The target, a nucleotidyltransferase family protein from Actinomycetota: MSQRVLALERALVAIPHAFGGALALAYYAEPRATIDIDLNLFIPAERFSEVGVPLTDLGAAADDPAVADLVRRDGQARVMWDATPIDLFFAYDRFHQAVERARRTVPFADASITILGPEHLIICKAVYNRPKDWVDIDAMLANDVTIDVAEVLRWVGRIAGDHDPRFERLAAVLTRS

The starting design, a 70-residue minibinder: MSLPARIWAVIEEFEDLDVDDDENRDELKRRIKKAVDDYDDDDDDDLKDNFDALFRLFLPFFRGQQNDRF

The two are predicted to dock like this:
């Protein structure tokens, strides 16, 4: 896992990106085991080849025409690197520009990697609205993670709506004194 | 009702359907586009500016709700 994450970080140095999912969560809350690599790419899907070529050079199955078709269709695709799934997410919206600005560089093994900021993890988890997502949100807040509360609520309101139960629950949790 | 609330009402109708099935995905996209096209409120104009971008914004959240991977 760690060697593949570092290889991806180095191969994508020229591409704005951030690791997400359980890898990013581990820096804000208790670590969870994961076999998947979540990779956010802050370029439009039309530029997929700039990611697909270096991934193929590493040995990931990114040269399959079905991957390019899924990226064009959905803005996301799964690429297998042997037994390691890499989930790719491309940028399309002003939301993704905000996610890019909130990225963090963190220590990883003997180097560093770029991960999602805590705001984006909280936004996504609130919208997913699974019981485990709210456990993760509470754990992040219990660790005194500094977040831009206004930014988080603005995006959840834009994505879910200001009267959605997910927005109301998150607003209550974040504005508790 | 806000535009996001209208979109999520459509998504909830699809909660038991496999969105990786092309017919279900295309119908979901059609239903969301109809909701966007019928919406008449100037306050949400930036959500309406690029429908393909809007649909791609919501799709991962819906897939995440159906999966335990996140």

The target site includes a charged patch at Arg73 and Asp74, a nonpolar surface around Cys124, Val127, Tyr128 and Ile159, and a basic stretch at Arg130 and Lys132. All structures and binding effects here, however plausible, are computed rather than measured. Each variant is compared with the parent sequence, the best design up to that point.

Does R56W, in the binder's third helix, leave binding better or worse? Worse, by prediction. Arg56 hydrogen-bonds to the backbone of target Arg72 and lies against Asp74 and Tyr92. Tryptophan spreads over more of this patch and bonds to the backbone of target Arg73 instead, but binder Phe61 loses touch with target Cys124 and Ile159. The bulky ring may shift the helix.

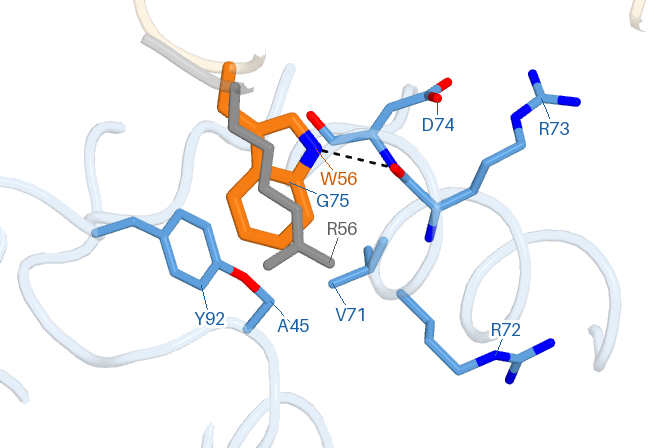
R56W is shown with the old side chain gray, the new one orange, and target residues including Arg72, Asp74 and Tyr92 blue. Dashes in these pictures mark polar contacts in a single prediction; the text counts only contacts that most of the models share.

Up, down or flat: how does R56K with R63L affect predicted binding? Flat, so the parent sequence stays. Lys56 keeps arginine's contacts, while Leu63, also in the third helix, gives up both a salt bridge to target Asp74 and a like-charge encounter with target Arg73. Those losses may offset each other.

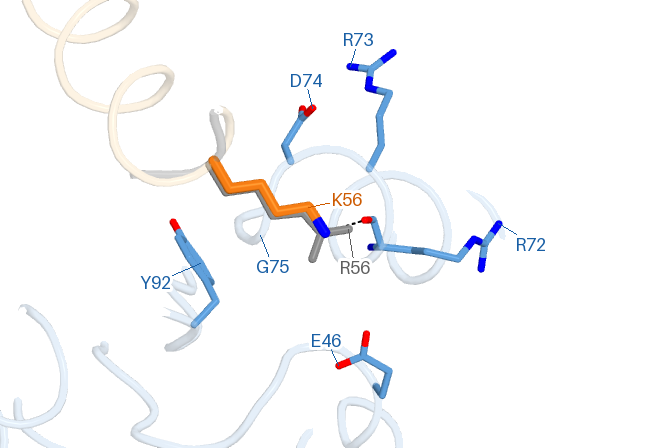
R56K is shown beside target Arg72, Asp74 and Tyr92.

Does R25G, in the second helix, improve binding? No, it is predicted to make binding far worse. Arg25 forms a salt bridge with target Asp74 and a hydrogen bond to the backbone of target Arg73, whereas the variant cannot be placed reliably. Glycine removes that side chain and may also loosen the helix.

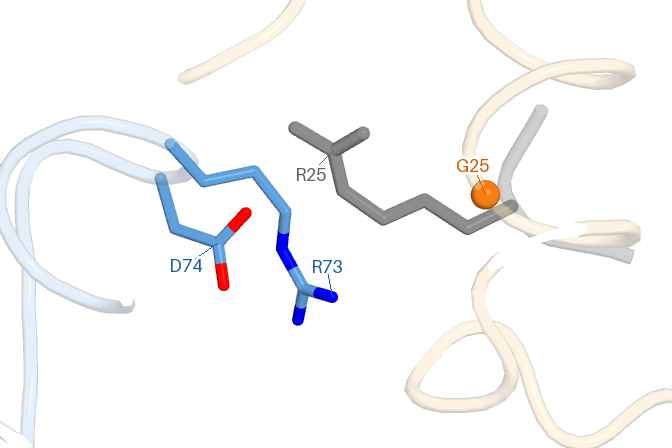
R25G is shown beside target Arg73 and Asp74.

Is R63T expected to bind better or worse than the parent sequence? Neither; it looks about equal and is not kept. Threonine only grazes target Gln76, abandoning arginine's salt bridge to Asp74, while binder Asp68 gains one with target Arg32. As the leucine variant also suggests, Arg63 seems dispensable.

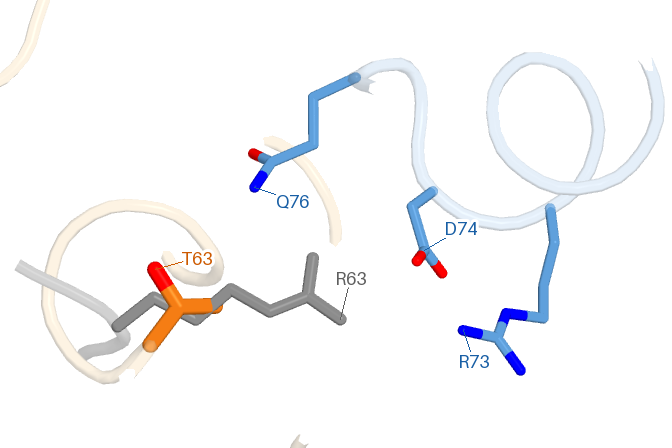
R63T is shown with target Arg73, Asp74 and Gln76.

Does R69K, in the binder's tail, send predicted binding up or down, or leave it flat? Down. Like arginine, lysine sits near the positive charge of target Arg78, and it adds a salt bridge to Asp87 and packing against Phe89. Binder Leu47 parts from target Arg158, but the contacts do not clearly explain the decline.

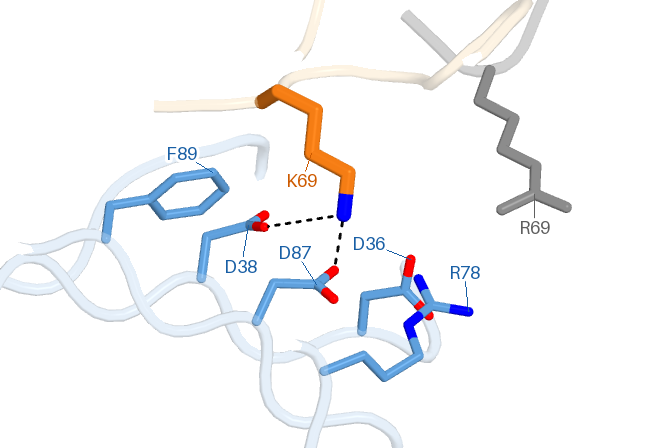
R69K is shown near target Arg78, Asp87 and Phe89, with the old binder laid onto the new pose.

Does R56F improve binding? No, modelled binding is worse. No dependable pose emerges to compare with arginine's hold on target Arg72, Asp74 and Tyr92. With both aromatic replacements faring poorly, this position seems to prefer a flexible, positive side chain near the acidic Asp74.

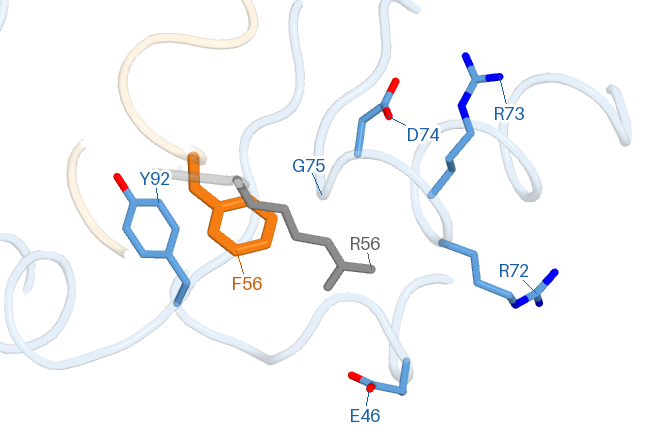
R56F is shown with target Arg72, Asp74 and Tyr92.

Does F61Y, in the third helix, leave binding better or worse? The prediction is worse. Phe61 nestles among target Cys124, Val127, Tyr128 and Ile159, whereas tyrosine retains only Tyr128. Its hydroxyl is probably hard to accommodate in such nonpolar surroundings.

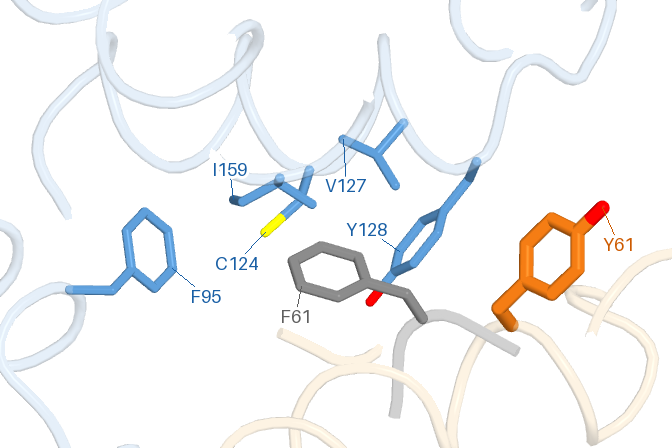
F61Y is shown among target Cys124, Val127, Tyr128 and Ile159.

Up, down or flat: where does D22Y with F61M take predicted binding? Sharply down. In the parent sequence, Asp22 of the second helix pairs with target Arg73 and binder Phe61 fills the nonpolar patch; the variant's placement is uncertain. Losing the charge, the ring or both could be responsible.

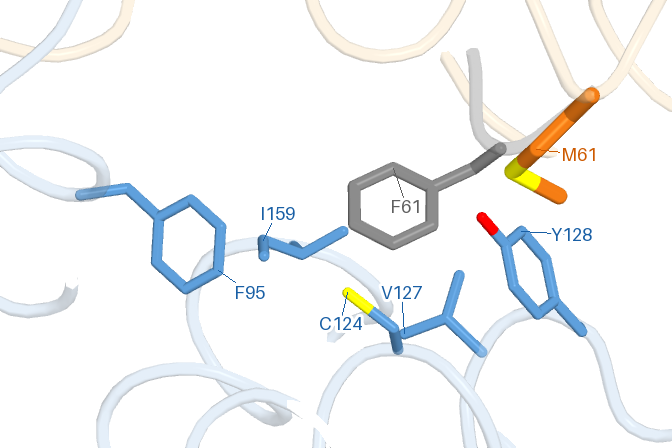
F61M is shown near target Cys124, Val127, Tyr128 and Ile159, with the variant laid onto the earlier design's pose.

Does W8Y, in the first helix, improve binding? No, computed binding is far worse. Trp8 rests against target Val127 and Arg166 and hydrogen-bonds to the backbone of Ile159, while the variant has no convincing bound arrangement. Tyrosine probably cannot reproduce the broad indole's combination of packing and bond geometry.

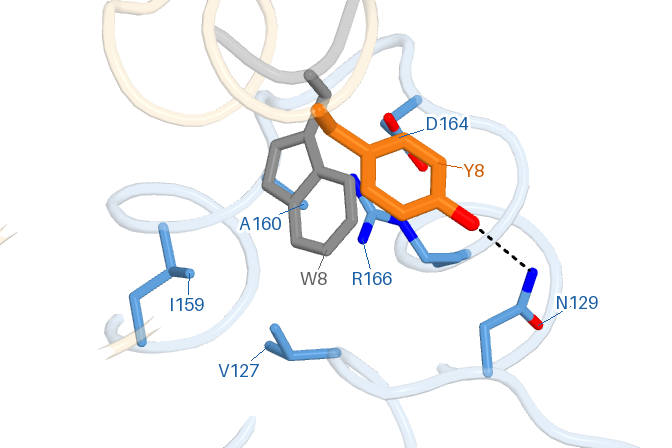
W8Y is shown beside target Val127, Ile159 and Arg166.

Is predicted binding better or worse with L57Q, in the third helix? Worse. Leu57 presses against target Phe95, whereas glutamine only brushes Asp93 and Ile159. A polar amide is likely a poorer partner for that aromatic ring.

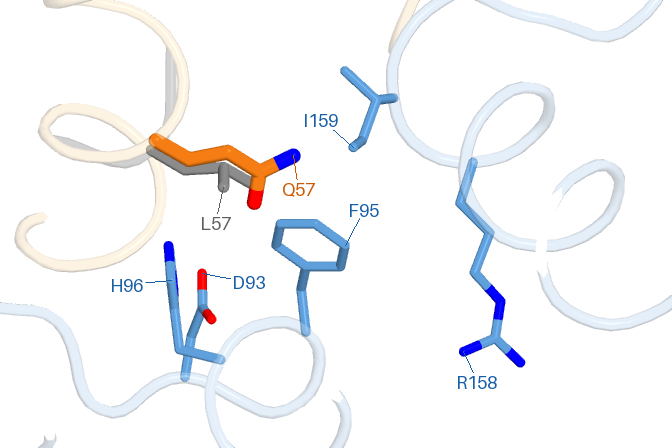
L57Q is shown with target Asp93, Phe95 and Ile159.

Up, down or flat: how does F70Y, at the tip of the tail, affect predicted binding? Up, and this variant becomes the parent sequence. Phe70 lies against target Phe89 and Tyr128, with its backbone bonded to Arg130. Tyr70 makes only glancing contact with target Arg130 and Lys132, while the backbone of binder Arg56 gains a hydrogen bond to target Tyr92. These contacts leave the improvement largely unexplained.

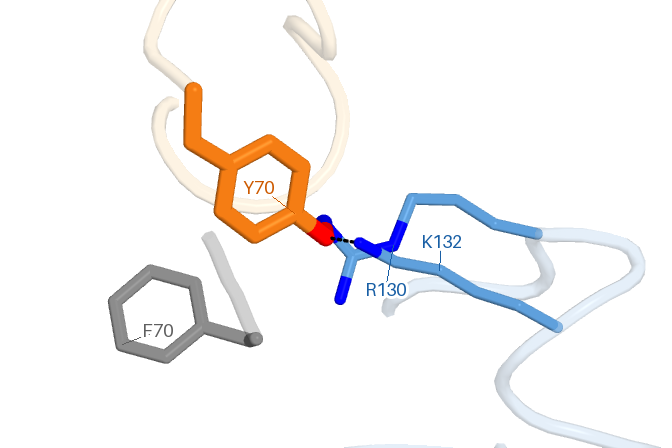
F70Y is shown near target Arg130 and Lys132, with the old binder laid onto the new pose.

Does R25N improve on this new parent sequence? No, it is expected to bind worse. Asparagine still touches target Arg73, but it loses the bond to that residue's backbone and offers Asp74 a hydrogen bond in place of a salt bridge. Together with the glycine result, this suggests that arginine's reach and charge matter.

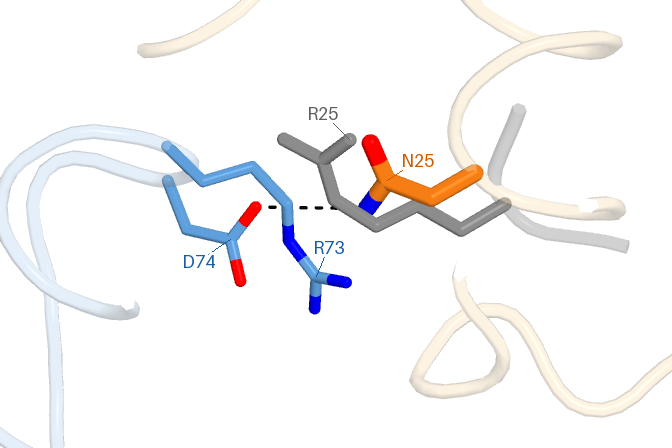
R25N is shown beside target Arg73 and Asp74.

Does D22T with L59F leave binding better or worse? Worse, as modelled. Thr22 scarcely reaches target Arg73, with which aspartate forms a salt bridge, and Phe59 in the third helix loses leucine's contact with target Asp74. Either replacement could account for the decline.

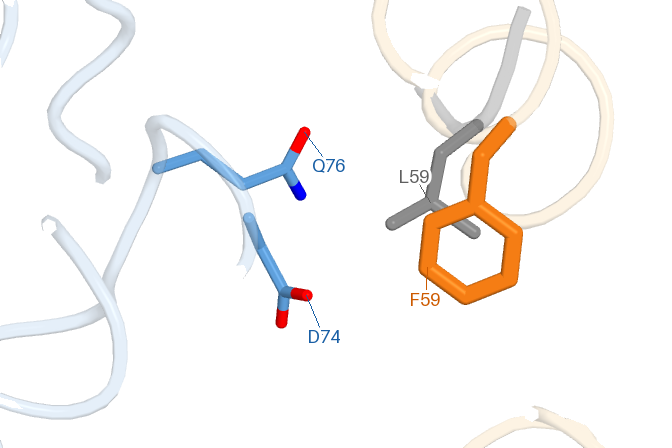
L59F is shown beside target Asp74 and Gln76.

Does P60F with N67T move predicted binding up or down, or leave it flat? Up by a large margin, and both replacements join the parent sequence. Pro60 in the third helix touches target Gln76, whereas Phe60 settles against Phe89 and Cys124. In the tail, Asn67 only skims target Arg130, while Thr67 hydrogen-bonds to it through its own backbone. Added nonpolar burial, a more regular helix or a better-seated tail may outweigh a lost salt bridge between binder Arg56 and target Glu46, but neither replacement is tested alone.

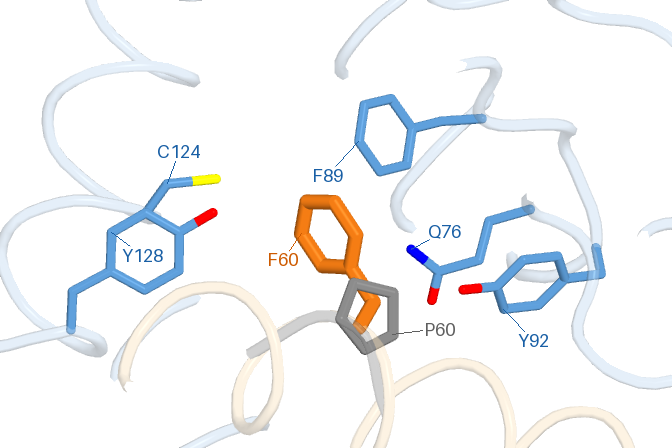
P60F is shown with target Gln76, Phe89 and Cys124.

Does D49E, in the loop before the third helix, improve binding? No, it is predicted to be roughly neutral and is not kept. Asp49 has no lasting contact with the target, and the longer glutamate just brushes target Arg94. The position seems peripheral.

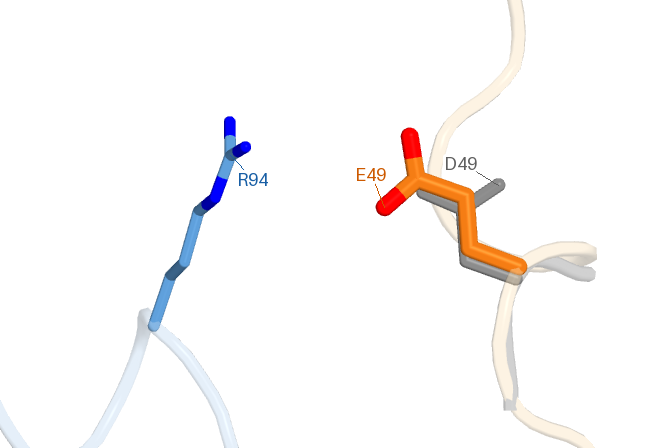
D49E is shown near target Arg94.

Is W8D with D22Q expected to bind better or worse than the parent sequence? Far worse. The replacements remove the indole that meets target Val127, Ile159 and Arg166 and the charge that pairs with target Arg73, and no reliable pose results. Given W8Y, losing tryptophan may suffice, though D22Q could contribute.

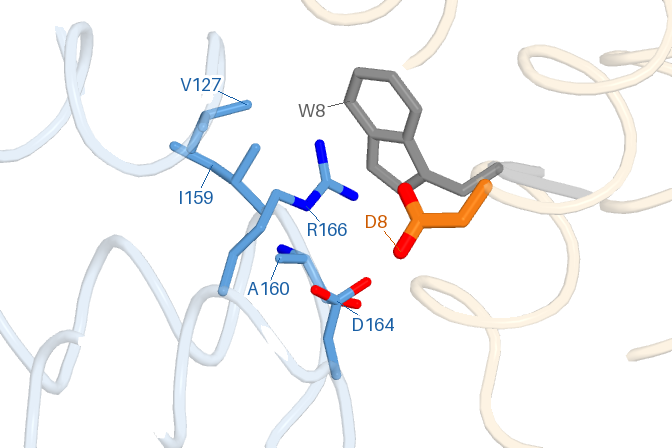
W8D is shown near target Val127, Ile159 and Arg166, with the variant laid onto the earlier design's pose.

The best design overall carries P60F, N67T and F70Y and is predicted to bind far better than the start: MSLPARIWAVIEEFEDLDVDDDENRDELKRRIKKAVDDYDDDDDDDLKDNFDALFRLFLFFFRGQQTDRY

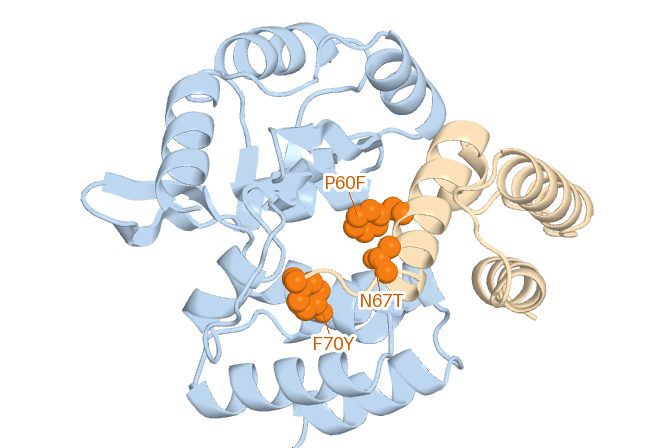
The whole final complex is shown with the target pale blue, the binder pale orange and the side chains that differ from the start as orange spheres.

In this confidently modelled interface, binder Tyr70 lies against target Gly21, Ala22, Leu25 and Lys125 and hydrogen-bonds to Lys125, Arg130 and Asp133, a setting that plausibly suits a ring with a hydroxyl.

For the target's nonpolar surface, the predictions favor a binder with tryptophan at 8, leucine at 57 and phenylalanine at 61. Near target Arg73 and Asp74, they favor arginine at binder position 25 and a long, positive side chain at 56. Binder Asp22 and Leu59 may be worth keeping too, though neither is replaced alone. In the tail they favor Arg69 and Tyr70, along with Thr67 when accompanied by Phe60 in the helix. Binder positions 49 and 63 tolerate the replacements tried. The predictions disfavor aromatic rings at 56, added polarity at 57 or 61, and smaller side chains at 8 or 25.